Engineer: The target is a limonene-1,2-epoxide hydrolase domain-containing protein from Novosphingobium sp. PC22D: MKPPDERVALVEAFCEAWSGPDWERIEALLAAEILYLNGPLPPLRGHAAVMNYLQSAGPFDAVRWDILHIARRGDTVLTERVDRMWMDGRTVALPIMGAFRLENGLIAEWRDYFDLASYRAQQTAVD

The starting binder is a nanobody, numbered sequentially along its chain: QVQLVESGGGLVQPGGSLRLSCAASGINFEFSIVGWYRQAPGKQRELVARSHPDGNTIYADSVKGRFTISRDNDKSTVYLQMNSLKPEDTAVYYCNIYYIDASRPELIKSWGQGTQVTVSS

Folding the sequences together gives this model.
Amino acid sequence: MKPPDERVALVEAFCEAWSGPDWERIEALLAAEILYLNGPLPPLRGHAAVMNYLQSAGPFDAVRWDILHIARRGDTVLTERVDRMWMDGRTVALPIMGAFRLENGLIAEWRDYFDLASYRAQQTAVD
Amino acid sequence: QVQLVESGGGLVQPGGSLRLSCAASGINFEFSIVGWYRQAPGKQRELVARSHPDGNTIYADSVKGRFTISRDNDKSTVYLQMNSLKPEDTAVYYCNIYYIDASRPELIKSWGQGTQVTVSS
């Protein structure tokens, strides 16, 4: 059994909290002055601003973030994942590269990189 | 495993004060998210106050200005100072902790057994 990596475990717990999503667990892991960069969109700073933004994306029927690979350097955890969202009969599966800088056992910076056009196309797709 | 032991509940008159304590063991308390929830009969359990490791605190609107959460990392203990108590504050108060277990990919939630607070004349 390899030694636990608490920083990796924190980010894994954050991604797992999106299964639901569990807003209480999500908000619990964000620092008060969190910086959130959501792809090409303007950055958001502050716990309230980030939580308001995240919650505005719903409601979801289901969410699951699948981590494909995870690695750490210092206080930064990097993820390759697929964020899956089911909404109103539509399915979104969005490949994301994420970077999470941790401080005081909380996420202090969260940067996601993804193809925004692909996301928008999946949200509005008609069969 | 993680154990949470609440104390400090009781019967108090309206306008009175109580101080709840919750001692935690079996975890890294310093980086845990700790707090208090309450449940009145026939009601859902609701957040009262939460203390985050970076010093941020969260209060339910109904208790703001009357209740104060604090933590003592050296004693692995979280406190709730309850002032200006009202009959509406009558409930079982539960200590709550969120923590990371590196062997599992989830934020684990644990509860104490609860302590009764009754505000009545």

Where does it sit?

Analyst: On a largely helical, acid-rich surface. The binder's CDR2 meets the target around Glu27, Ala28, Ala32 and Leu106, while CDR3 reaches from Pro4, Ala9 and Leu10 across to Glu24, Arg25 and Leu29. All structures and outcomes here are model predictions, so experiments could disagree. Each step is compared with the template, the best design so far.

Engineer: What is the expected binding outcome of H52K?

Analyst: Probably improved binding, so it enters the template. In CDR2, His52 rests against the target's Ala28. Lysine keeps that contact, reaches Leu106, forms a salt bridge with Glu27 and hydrogen-bonds to the backbone of Glu27, Ala28 and Leu30. Its charged tip likely suits the carbonyls exposed where that helix ends.

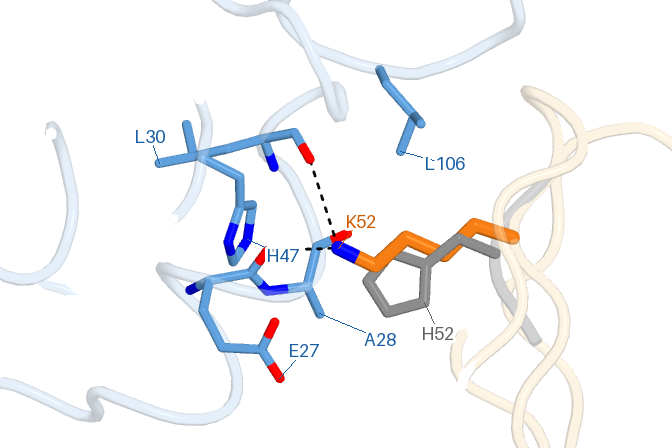
H52K, with the old side chain gray, the new one orange, and target residues including Glu27, Ala28 and Leu30 blue. In every panel, a dashed line is a polar contact in that particular model; only those that persist from model to model count as bonds in the text.

Engineer: Does binding survive A102I/L107E/K109Q intact?

Analyst: No, predicted binding weakens sharply, leaving no reliable pose. In the template's CDR3, Ala102 touches the target's Pro4 and Glu6, Leu107 lies against Arg25 and Leu29, and Lys109 pairs with Glu24. Charging a greasy contact and removing a salt bridge could both hurt, but the three substitutions cannot be separated.

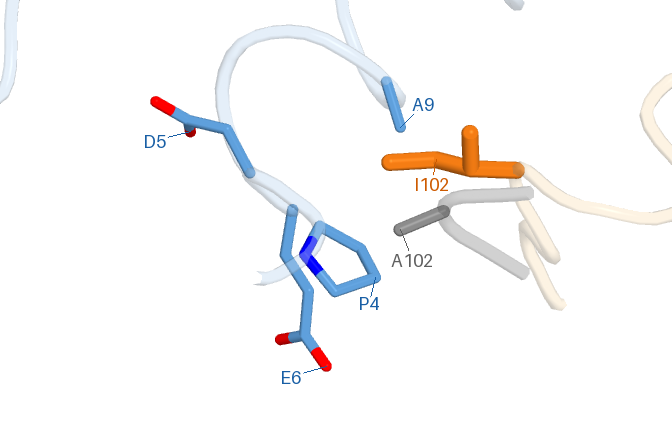
A102I, laid onto the template's pose, beside the target's Pro4, Glu6 and Ala9.

Engineer: Before I put Y98K on the order sheet, does it hurt binding?

Analyst: Yes, predicted binding suffers badly. The binder's Tyr98 hydrogen-bonds to the target's Glu24 and leans on both Glu24 and Arg25. Lysine gives no dependable pose. Despite the nearby acid, a positive charge may be poorly accommodated so close to Arg25.

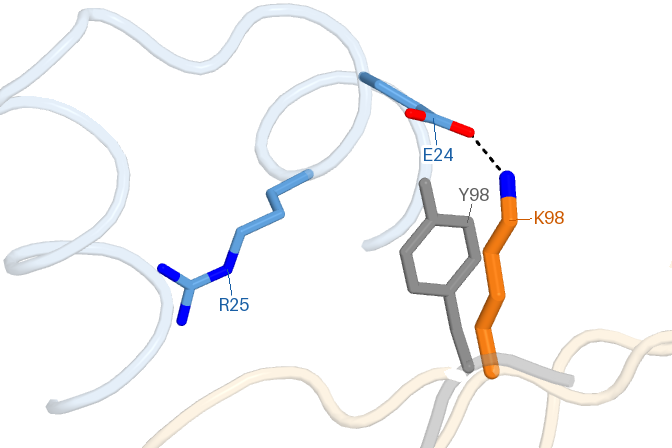
Y98K beside the target's Glu24 and Arg25.

Engineer: I need a binder at least as good as the template. Does I33E clear that bar?

Analyst: No, it is predicted to fall far short. Glutamate at this CDR1 position still touches the target's Ala28, as isoleucine does. However, the binder's Lys52 loses its packing against Ala28 and Leu106, and Tyr98 its packing against Arg25. An acid on this nonpolar spot probably unsettles its neighbors.

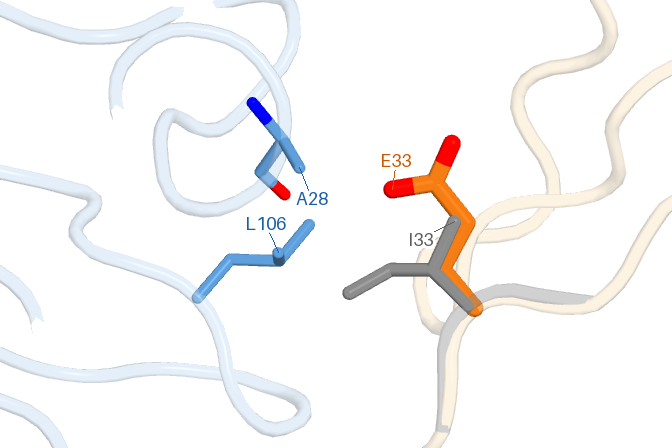
I33E beside the target's Ala28 and Leu106.

Engineer: Does K52R help or hurt?

Analyst: It hurts greatly in the predictions, and no clear pose emerges. Arginine keeps the charge, but its broad, flat tip may not fit where lysine's compact one meets the target's Glu27 and backbone carbonyls.

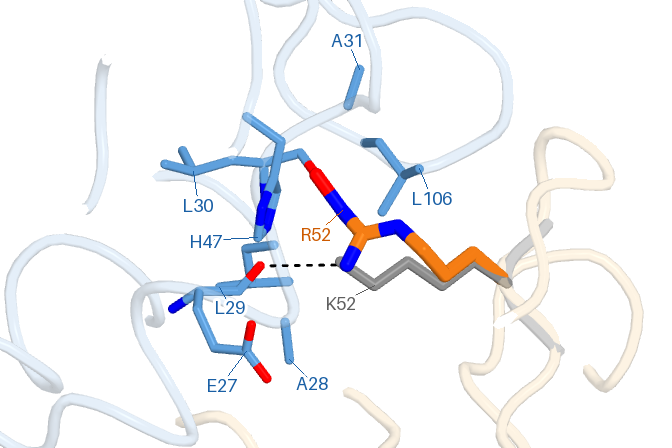
K52R beside the target's Glu27, Ala28, Leu30 and Leu106.

Engineer: If P105Q were made, would binding suffer?

Analyst: Yes, severely by prediction, with no settled pose. Pro105 in CDR3 only grazes the target's Glu12, Ala13 and Glu16, so lost contacts hardly explain it. Perhaps a longer side chain crowds the helix or changes the loop's shape.

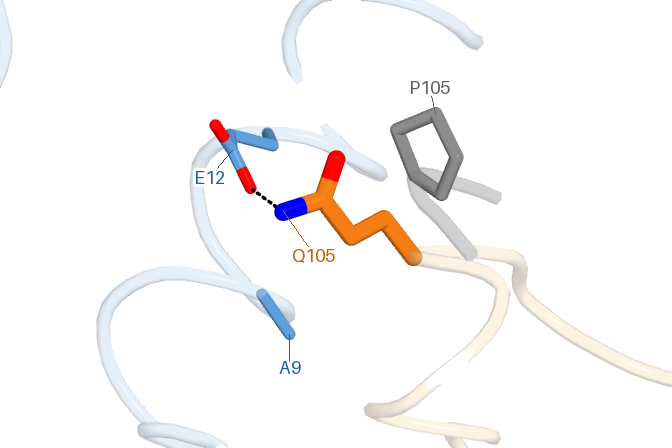
P105Q beside the target's Ala9 and Glu12.

Engineer: What is the expected outcome of Y98H?

Analyst: Probably much diminished binding. Histidine gives no trustworthy pose in place of tyrosine's contacts with the target's Glu24 and Arg25. Like lysine, it is more polar than tyrosine, which this position may tolerate poorly.

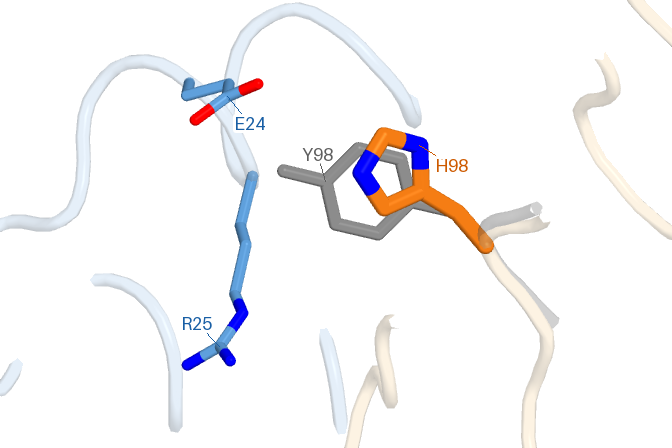
Y98H beside the target's Glu24 and Arg25.

Engineer: Does binding survive F31L/N56S/L107F intact?

Analyst: No, it is predicted to weaken drastically, and the pose becomes uncertain. In the template, Phe31 lies on the target's Asn104 and Gly105, Asn56 on Ala32, and Leu107 on Arg25 and Leu29. A rigid ring might fit poorly in leucine's place, though any of the three could contribute.

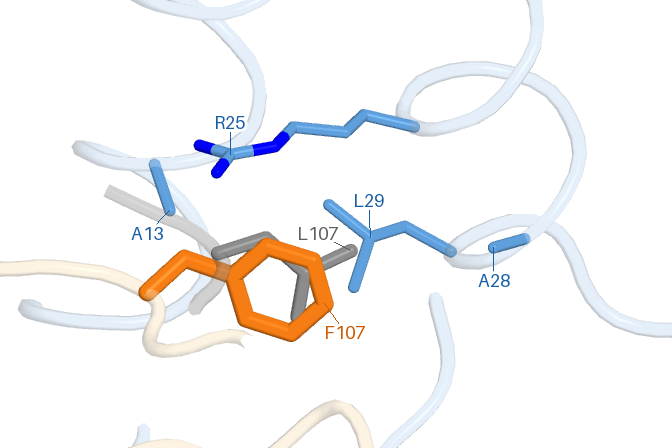
L107F beside the target's Ala13, Arg25 and Leu29.

Engineer: Before I order P105G, does it hurt binding?

Analyst: No, it is predicted to help, and it joins the template. Where proline merely brushes the helix, the binder's Gly105 makes a backbone-to-backbone hydrogen bond with the target's Ala13. Having no side chain probably lets the loop approach closely, which glutamine would hinder. The gain comes although the binder's Arg50 loses its salt bridge to Glu24, and Ala102 its contact with Glu6.

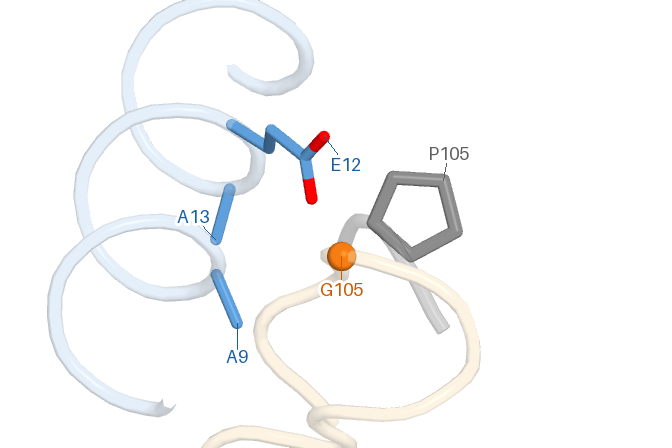
P105G beside the target's Ala9, Glu12 and Ala13.

Engineer: Is Y98L/A102V/E106A at least as good as the template?

Analyst: Yes, it is predicted to surpass it, so all three carry forward. The binder's Val102 covers the target's Pro4, Glu6 and Ala9, whereas alanine touches only Pro4. Ala106 skims Ala13 just as glutamate does, but removes a negative charge near an acidic surface. Leu98 gives up tyrosine's contacts and only grazes Ala28, so the hydrogen bond to Glu24 is dispensable here; nonpolar character may matter more. The binder's Lys109 also ends up near the like-charged Arg25. No single substitution can take the credit.

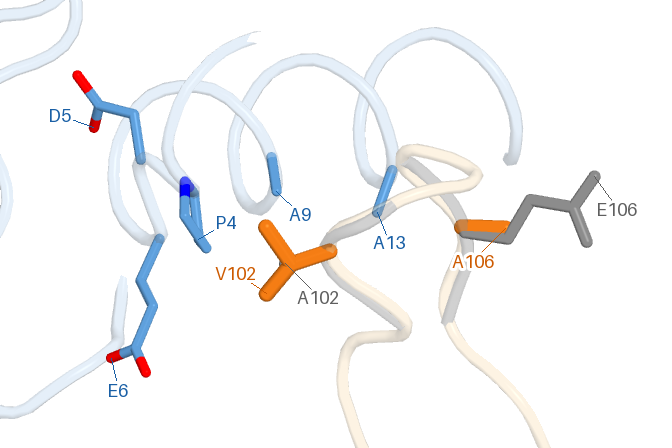
A102V and E106A beside the target's Pro4, Glu6, Ala9 and Ala13.

Engineer: Does I100S help or hurt?

Analyst: It hurts predicted binding heavily. Ile100 in CDR3 sits against the target's Ala9 and Leu10, which serine scarcely reaches. A small polar group likely leaves that hydrophobic patch poorly covered.

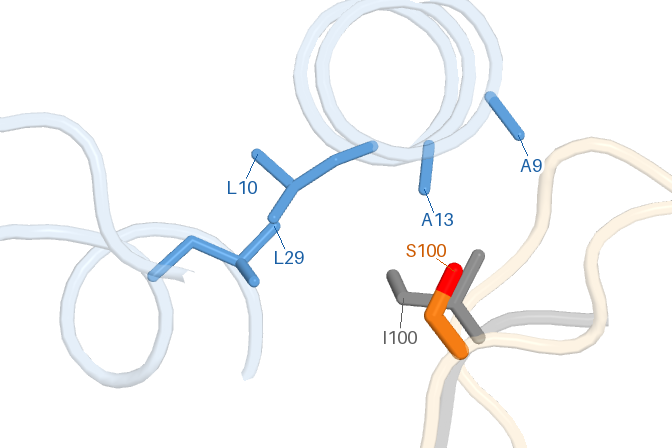
I100S beside the target's Ala9, Leu10, Ala13 and Leu29.

Engineer: If K52V/N56M/L107Y were made, would binding suffer?

Analyst: Yes, a large loss is predicted, without a credible pose. Valine cannot reproduce Lys52's salt bridge or its hydrogen bonds to the target's backbone, making it a plausible cause. But tyrosine also replaces Leu107 against the target's Arg25 and Leu29, and methionine replaces Asn56, which lightly touches Ala32, so the blame stays unassigned.

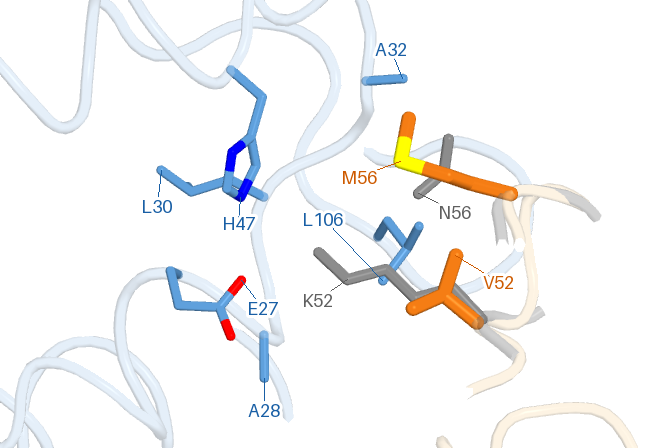
K52V and N56M, laid onto the template's pose, beside the target's Glu27, Ala28, Leu30 and Ala32.

Engineer: What is the expected outcome of F31L/S103G/I108E?

Analyst: Probably unchanged binding, so the template stays. The binder's Leu31 touches the target's Glu6, trading away phenylalanine's contacts with Asn104 and Gly105. Binder position 103 has no lasting contact either way, and 108 only brushes Arg25 before and after. These positions seem tolerant, which suggests F31L alone does not explain the loss with F31L/N56S/L107F.

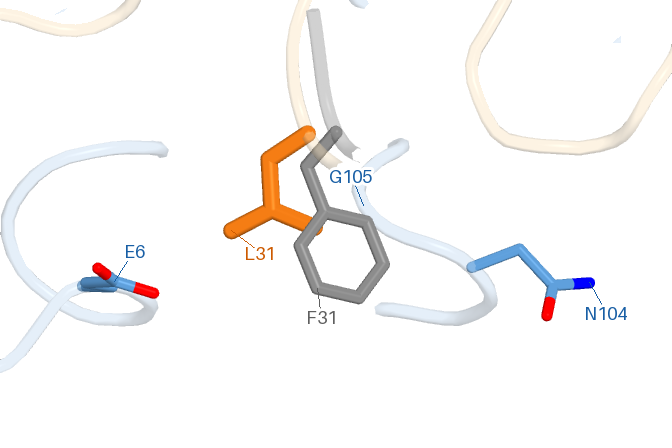
F31L beside the target's Glu6, Asn104 and Gly105.

Engineer: Does binding survive V102Y/S103G/L107Y intact?

Analyst: No, predicted binding falls steeply and no convincing pose remains. S103G is tolerated in the previous step, so suspicion falls on the tyrosines. Either might be too bulky, one replacing Val102 against the target's Pro4, Glu6 and Ala9, the other replacing Leu107 against Arg25 and Leu29.

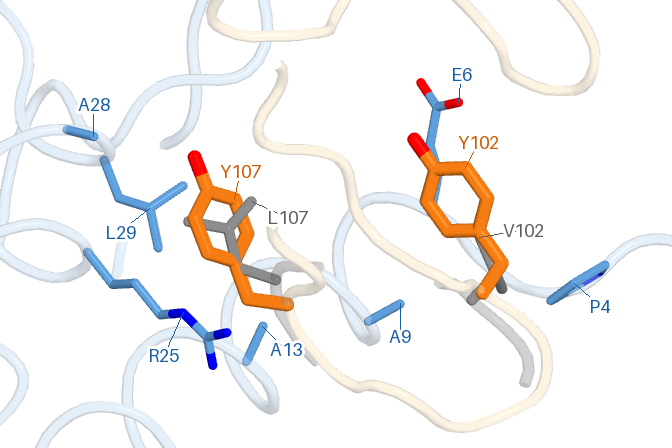
L107Y and V102Y beside the target's Pro4, Glu6, Ala9, Arg25 and Leu29.

Engineer: Before I order F31V/V102I/L107V, does it hurt binding?

Analyst: Yes, predicted binding suffers greatly, with no well-defined pose. All three stay hydrophobic, so shape may be the problem. Valine is shorter than Phe31 at the target's Asn104 and Gly105, and shorter than Leu107 at Arg25 and Leu29, while isoleucine adds bulk near Pro4. Their separate effects are unknown.

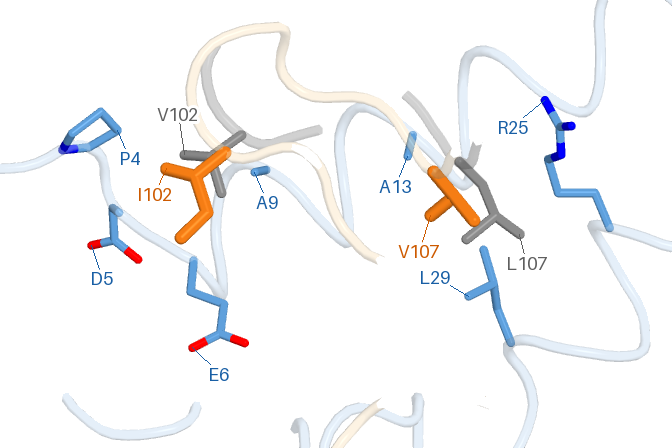
V102I and L107V beside the target's Pro4, Glu6, Ala9, Arg25 and Leu29.

Engineer: Which design is best overall?

Analyst: The one carrying H52K/Y98L/A102V/P105G/E106A, which has a confidently modelled interface and is predicted to bind far better than the start: QVQLVESGGGLVQPGGSLRLSCAASGINFEFSIVGWYRQAPGKQRELVARSKPDGNTIYADSVKGRFTISRDNDKSTVYLQMNSLKPEDTAVYYCNILYIDVSRGALIKSWGQGTQVTVSS

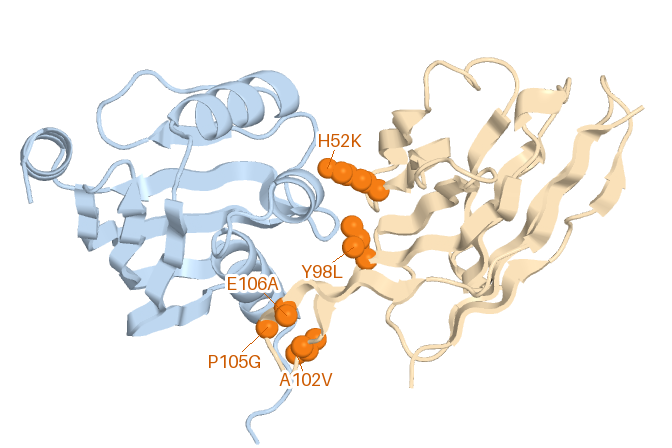
The final complex, with the target pale blue, the binder pale orange, and side chains that differ from the start as orange spheres.

Engineer: What does this target want from a binder?

Analyst: The predictions favor lysine at binder position 52, against the target's Glu27 and nearby carbonyls, and glycine at 105, close to Ala13. They favor well-fitted aliphatic side chains on the binder: Ile33 on Ala28, Ile100 on Ala9 and Leu10, and Leu107 on Arg25 and Leu29. Val102 over Pro4, Glu6 and Ala9 fits that pattern, though its support comes only together with Leu98 and Ala106. The binder's Tyr37, Arg50 and Lys109 supply polar partners for the target's Glu24 and Glu27.

On the binder, the predictions argue against arginine at 52, glutamate at 33, lysine or histidine at 98, serine at 100 and glutamine at 105. Every variant that replaces Leu107, or puts something larger than valine at 102, also fares much worse, though always alongside other substitutions. Charge helps where its geometry fits, and elsewhere the predictions favor close nonpolar packing without excess bulk.